# Interface edits in a nanobody designed against a MarR family regulator

The target was a MarR family transcriptional regulator from Actinomycetes.

Target sequence: MSAPADGGHPWEVWRLFFETSARLTTEIEARLKEHGCSLMDYQVLLLLREAPGHRLRMGELAQRLVFSPSRLSYQIGVLERRGWVRRRRCTEDGRGLEAELTDEGLRAFRRLRPAHARDVEELFLSTLHDDDAERLRAVMERLAHRLGQ

Starting nanobody, numbered sequentially along the chain: QVQLVESGGGVVQTGDSLMLSCTVSGHRFRLYTLGWFRQTPRKQREFVAAIISRDGSTIYGNSVKGRFTVSRDNAKNMVYLRMNSLKPEDTAVYFCAVSIYSLSGDIEEEDFAYWGQGTQVTVSS

Co-folded model of the target and the binder:
Amino acid sequence: MSAPADGGHPWEVWRLFFETSARLTTEIEARLKEHGCSLMDYQVLLLLREAPGHRLRMGELAQRLVFSPSRLSYQIGVLERRGWVRRRRCTEDGRGLEAELTDEGLRAFRRLRPAHARDVEELFLSTLHDDDAERLRAVMERLAHRLGQ
Amino acid sequence: QVQLVESGGGVVQTGDSLMLSCTVSGHRFRLYTLGWFRQTPRKQREFVAAIISRDGSTIYGNSVKGRFTVSRDNAKNMVYLRMNSLKPEDTAVYFCAVSIYSLSGDIEEEDFAYWGQGTQVTVSS
């Protein structure tokens, strides 16, 4: 398969982005598993830790993780069985459910976050020179905006 | 790895203003959430102020809200703490700190990975 004569370079950038992001994600997942945590587990814990009261509505959590409702429900179930998250009825709405970080979940997150940060530093941030971080931030912000962030 | 150097501390009178500065090493400065903590003898570090990397928003501890302002200069890799209407209770060693995490709302000491050596601020009656 050949690229268009004038557009080959932009297509190579897309391929590098896609392939390299996938490889990075795979390696990060492997590192987290050494600590007994999947990347999906970590992402749920992170979002809950950042939220006021360490809780979020299930619908909002699904939206931010880009999960289907069933995928989120399964993931929350796994975390509940580990004692890291609990489901609770939303006081303000009465009809919705929230996921909430338990004290045990908060302790787990505090252990996992530094380990994860070291892996991200080693595998990703250490490769950034000069203005790379600023340039990448600008590019990713435009893409996020385009995708409806 | 990341080095932080505070300056601007000193002895001042009640009601005075003072500005602390912190130089932060590294080319990833724009990604950092930058914070100020303070410590008196026999007490744990108290959160003072932070400026969040994601959106530039600022968060203040209750005891300093309305009196202190945190700001950053990305061109100089510096973070500042302007302290107005100083009180004897503000006497402390002030620490500059860096978080590499995306933070919001609830700021804790554990959120910050790198710390400066501290600069003394003494507010006389």

All structures and binding effects were computed, not measured.

## Aspartate 111 to glutamate

Predicted affinity improved greatly after editing aspartate 111 to glutamate in CDR3. Asp111 had formed salt bridges with target Arg49 and Arg113; the longer glutamate kept only the second. The pose shifted: binder Tyr32 and Ile100 gained contacts with target Glu121, while binder Arg30 and Leu31 left target Glu134 and Ala133. This repositioning may explain the gain. The edit was carried forward.

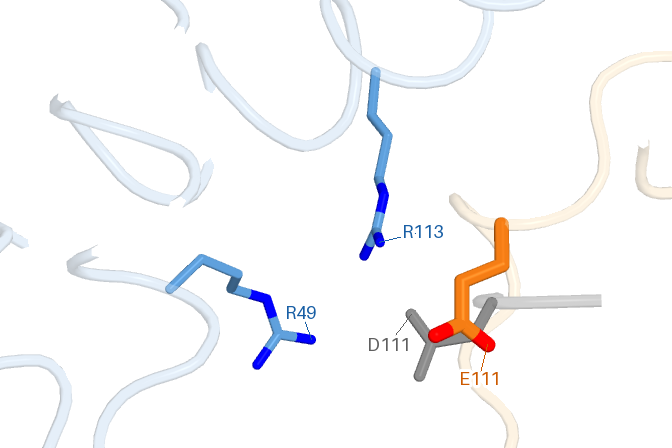
Aspartate 111 (gray) to glutamate (orange), with target Arg49 and Arg113 (blue). Dashes in these pictures mark polar contacts in a single prediction; the description keeps to bonds found in a majority of the models.

## Tyrosine 32 to proline and tyrosine 101 to isoleucine

Computed affinity following these edits was lower than for the best design so far. In CDR1, Pro32 lost the tyrosine's hydrogen bond and packing with target Glu121. In a different pose, CDR3 residue 101 moved from target Ala117 to Leu46, Glu50, Phe109 and Arg113, apparently without compensating.

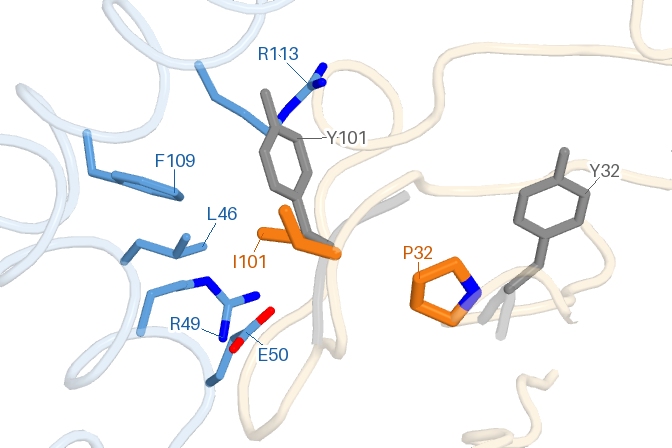
Tyrosine 101 to isoleucine and tyrosine 32 to proline, with the old binder laid onto the new pose near target Leu46, Glu50, Phe109 and Arg113.

## Phenylalanine 112 to asparagine

With phenylalanine 112 edited to asparagine in CDR3, modelled binding deteriorated sharply, and no reliable pose emerged. Phe112 had only grazed target Pro114, so contacts do not explain the loss. The ring may have supported the loop's shape.

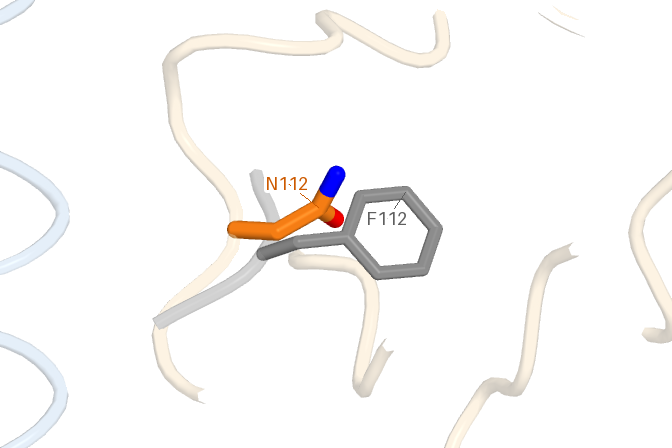
Phenylalanine 112 to asparagine, with no target residue close enough to draw.

## Arginine 30 to histidine and glutamate 110 to lysine

Upon these edits, the complex was predicted to form far less readily, and its geometry was uncertain. Arg30 in CDR1 had formed a salt bridge with target Asp130, as had Glu110 in CDR3 with target Arg49 and Arg110. Those arginines could repel lysine, although either edit might have been responsible.

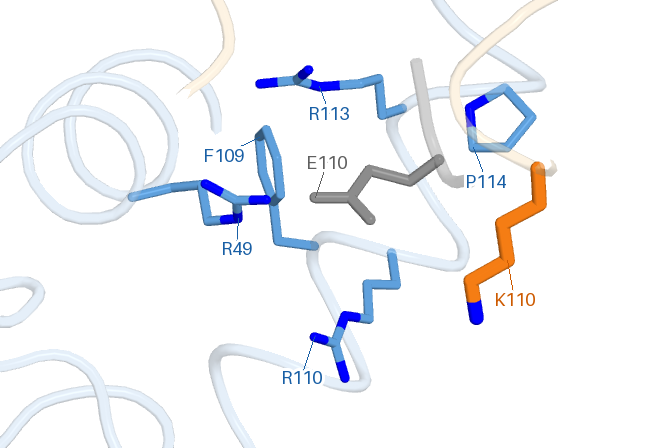
Glutamate 110 to lysine, with target Arg49, Arg110 and Arg113.

## Arginine 30 to leucine

Editing arginine 30 to leucine alone greatly decreased the binder's predicted affinity, leaving no dependable pose. Leucine could neither pair with the charge of target Asp130 nor donate a side-chain hydrogen bond, suggesting that polar contact mattered here.

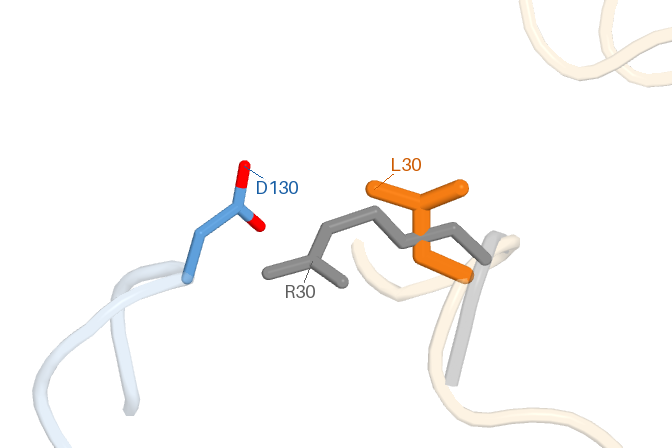
Arginine 30 to leucine, laid onto the earlier pose beside target Asp130.

## Tyrosine 32 to glycine

After editing tyrosine 32 to glycine, the nanobody was expected to bind far more loosely and could not be placed with confidence. Glycine removed the ring and hydroxyl that had engaged target Glu121, and may also have made CDR1 too flexible.

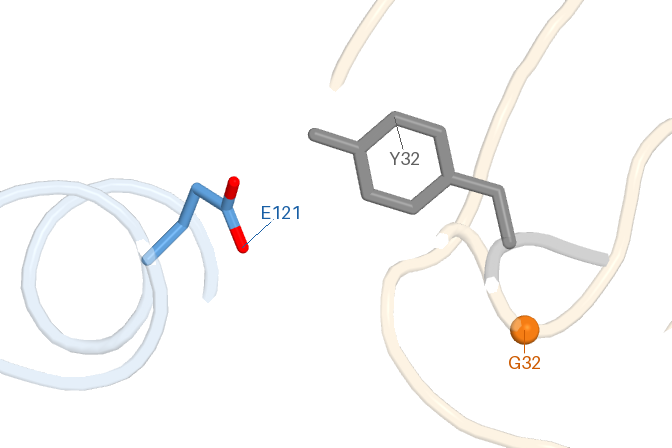
Tyrosine 32 to glycine, laid onto the earlier pose beside target Glu121.

## Tyrosine 101 to glutamine and tyrosine 114 to histidine

Predicted affinity after these CDR3 edits was greatly reduced, with no clear binding arrangement. Binder Tyr101 had rested against target Ala117, and Tyr114 against target Arg118 and Glu121. Smaller polar side chains may have covered this helix poorly, but their effects were not separated.

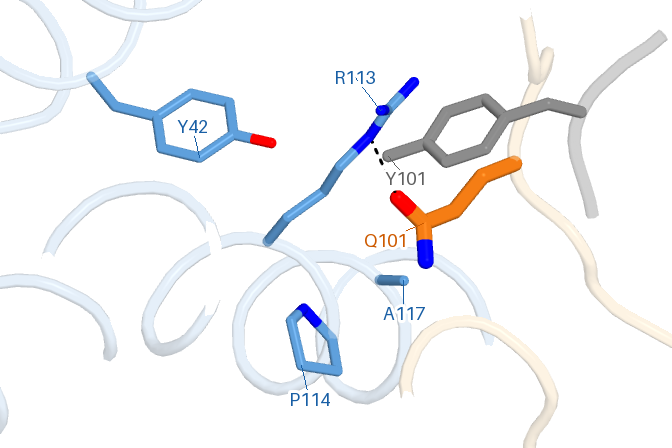
Tyrosine 101 to glutamine, with target Tyr42, Arg113, Pro114 and Ala117.

## Histidine 27 to valine

Computed affinity turned out far lower with histidine 27 edited to valine in CDR1, and the pose was unresolved. His27 had hydrogen-bonded to the backbone of target Ser126 and Leu128. Valine's side chain cannot do so, which probably explains the loss.

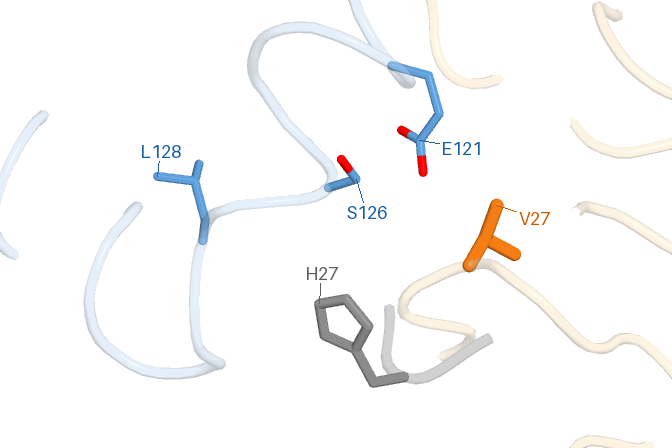
Histidine 27 to valine, laid onto the earlier pose near target Glu121, Ser126 and Leu128.

## Isoleucine 52 to glutamine and glutamate 110 to serine

With these edits, modelled binding improved over the best design so far. Residue 52 in CDR2 made no persistent target contact before or after. Ser110 gave up the salt bridges to target Arg49 and Arg110 but still touched the latter. Binder Glu108 gained a bridge to target Arg110, and binder Glu111 packed against target Arg113. Neighboring acids may thus have compensated, though neither edit could be credited alone. Both were carried forward.

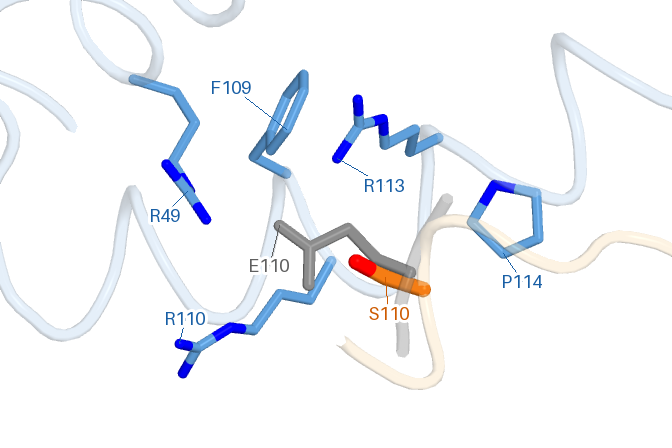
Glutamate 110 to serine, with target Arg49, Arg110 and Arg113.

## Serine 110 to aspartate and tyrosine 114 to lysine

Upon these edits, the complex was expected to form much less readily, and no trustworthy pose was found. Binder Ser110 had touched target Arg110, where an acid would seem compatible. Replacing an aromatic ring with a positive charge beside target Arg118 was the likelier cause, but was not tested alone.

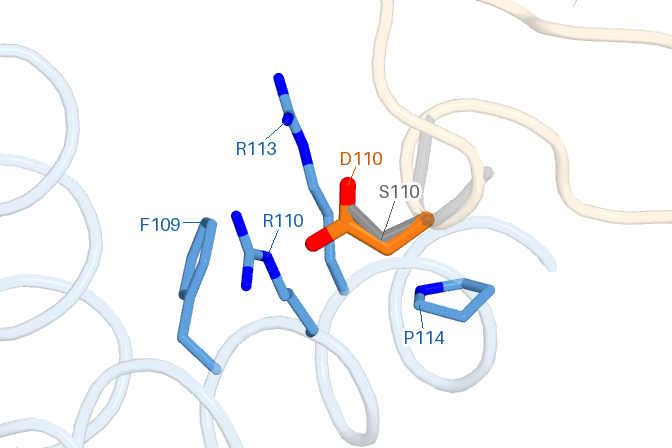
Serine 110 to aspartate, laid onto the earlier pose near target Arg110 and Arg113.

## Arginine 28 to tyrosine and isoleucine 100 to valine

These edits decreased the binder's predicted affinity. In CDR1, Arg28 had formed a salt bridge with target Glu121 and a hydrogen bond to the Leu125 backbone; Tyr28 instead bonded to the backbone of target Leu128, His129 and Asp130. In CDR3, Val100 kept contact with target Ala117 and Leu125 and added Glu121, against which binder Tyr32 no longer packed. The contacts did not single out a cause.

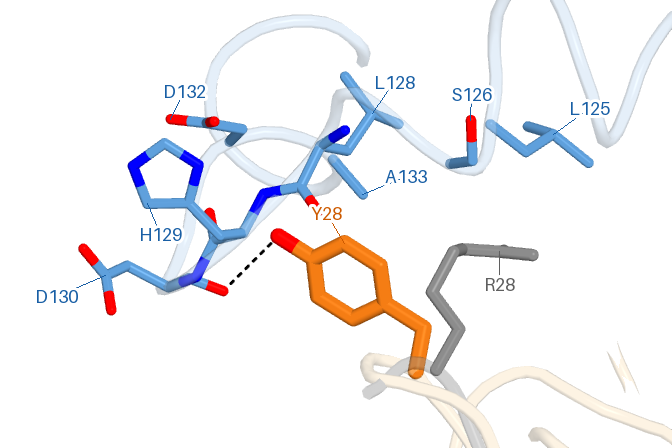
Arginine 28 to tyrosine, with target Leu125, Leu128, His129 and Asp130.

## Arginine 28 to asparagine and serine 53 to alanine

After these edits, the nanobody was predicted to bind more tightly. Asn28 lost the salt bridge to target Glu121 but hydrogen-bonded to the backbone of both Leu125 and Leu128. Binder Val2, Leu31 and Ala113 gained contacts with target Glu121, Ala133 and Ala117, respectively. The compact amide may have allowed a closer fit, although residue 53 in CDR2, without lasting target contact in either form, could have contributed indirectly. Both edits were carried forward.

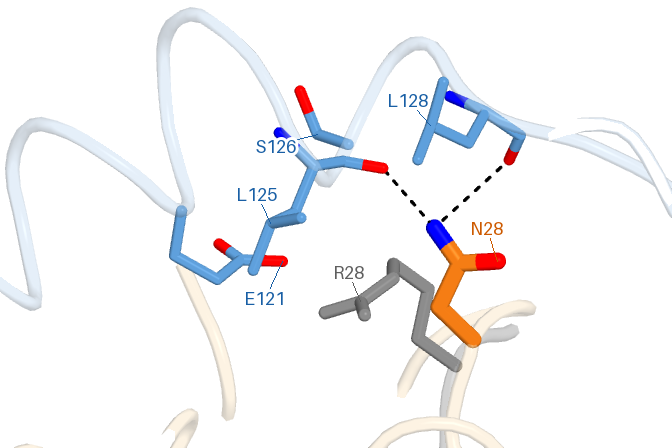
Arginine 28 to asparagine, with target Glu121, Leu125, Ser126 and Leu128.

## Serine 110 to glutamate and glutamate 111 to aspartate

Computed affinity after these reversions was essentially unchanged. Binder Glu110 regained salt bridges with target Arg49 and Arg110, and Asp111 kept the bridge to target Arg113. Binder Glu108 lost its bridge to target Arg110, suggesting that the acids merely traded partners. The mutant was not retained.

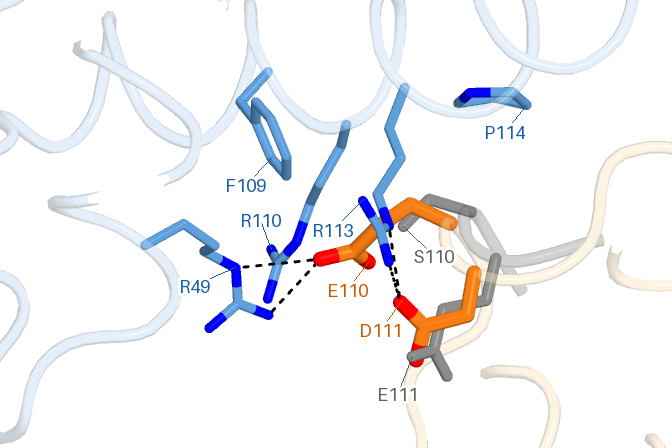
Serine 110 to glutamate and glutamate 111 to aspartate, with target Arg49, Arg110 and Arg113.

## Isoleucine 100 to valine and phenylalanine 112 to arginine

Predicted affinity following these edits was far lower, with no credible pose. Binder Ile100 had packed against target Ala117, Val120 and Leu125, a nonpolar patch that valine may fill less well. Losing binder Phe112 was also a plausible cause, given the earlier asparagine mutant.

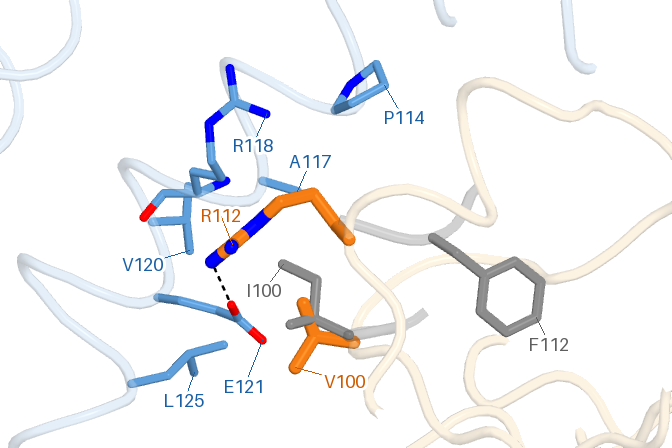
Isoleucine 100 to valine and phenylalanine 112 to arginine, with target Pro114, Ala117, Val120 and Leu125.

## Tyrosine 114 to phenylalanine

With tyrosine 114 edited to phenylalanine, modelled binding held about steady against the best design so far. The ring still lay against target Arg118 and Glu121, suggesting that the hydroxyl was dispensable. The edit was not retained.

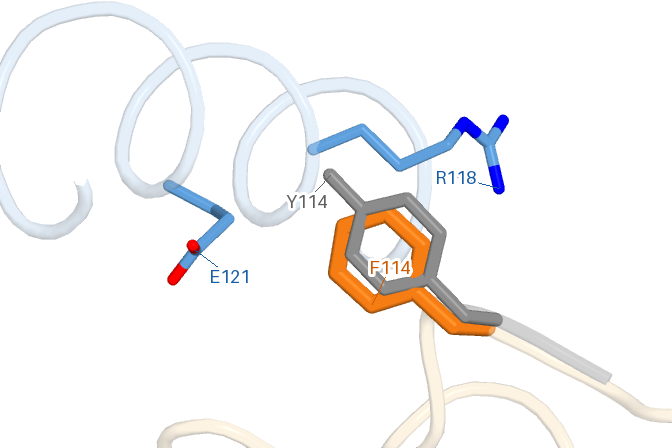
Tyrosine 114 to phenylalanine, with target Arg118 and Glu121.

## Tyrosine 101 to tryptophan and glutamate 108 to arginine

Upon these CDR3 edits, the complex was predicted to form about as readily. Trp101 kept contact with target Arg113 and Ala117 and added His116. Binder Arg108 lost the salt bridges to target Arg49 and Arg110, and lay against the latter despite their like charges. Extra packing may have offset poorer electrostatics. Neither edit was retained.

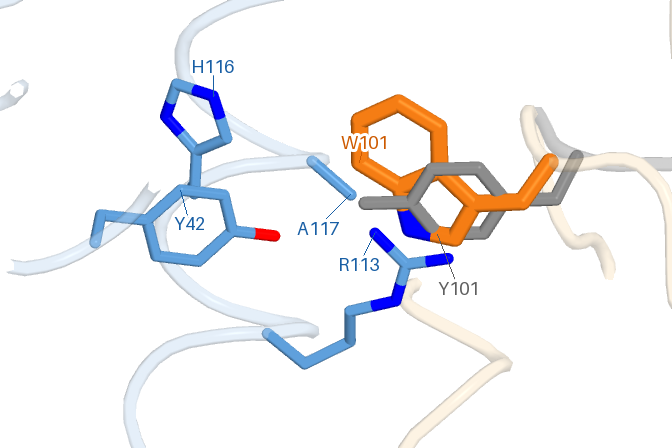
Tyrosine 101 to tryptophan, with target Tyr42, Arg113, His116 and Ala117.

## Final design and target preferences

The best design overall, predicted to bind far better than the start, combined arginine 28 to asparagine, isoleucine 52 to glutamine, serine 53 to alanine, glutamate 110 to serine and aspartate 111 to glutamate.

Final sequence: QVQLVESGGGVVQTGDSLMLSCTVSGHNFRLYTLGWFRQTPRKQREFVAAIQARDGSTIYGNSVKGRFTVSRDNAKNMVYLRMNSLKPEDTAVYFCAVSIYSLSGDIEESEFAYWGQGTQVTVSS

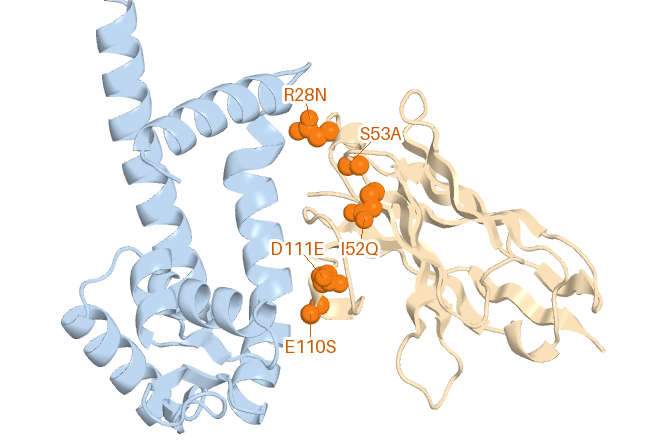
The final complex, with the target pale blue, the binder pale orange and side chains differing from the start as orange spheres.

In CDR1, the predictions favored hydrogen-bonding side chains: His27, Asn28 and Arg30 along the target backbone from Leu125 to Asp130, and Tyr32 at target Glu121. In CDR3, they favored nonpolar Ile100 and aromatic rings at 101 and 114 against the target helix around Ala117, together with Phe112 despite its minimal contact. Acids at binder positions 108 and 111 complemented target Arg49, Arg110 and Arg113, but serine sufficed at binder position 110, and more salt bridges did not necessarily improve predicted binding.

The predictions disfavored valine at binder position 27, leucine at 30, and removal of the rings at 32 or 112. On evidence from paired edits only, they also disfavored lysine at 110 or 114, valine at 100 and nonaromatic residues at 101.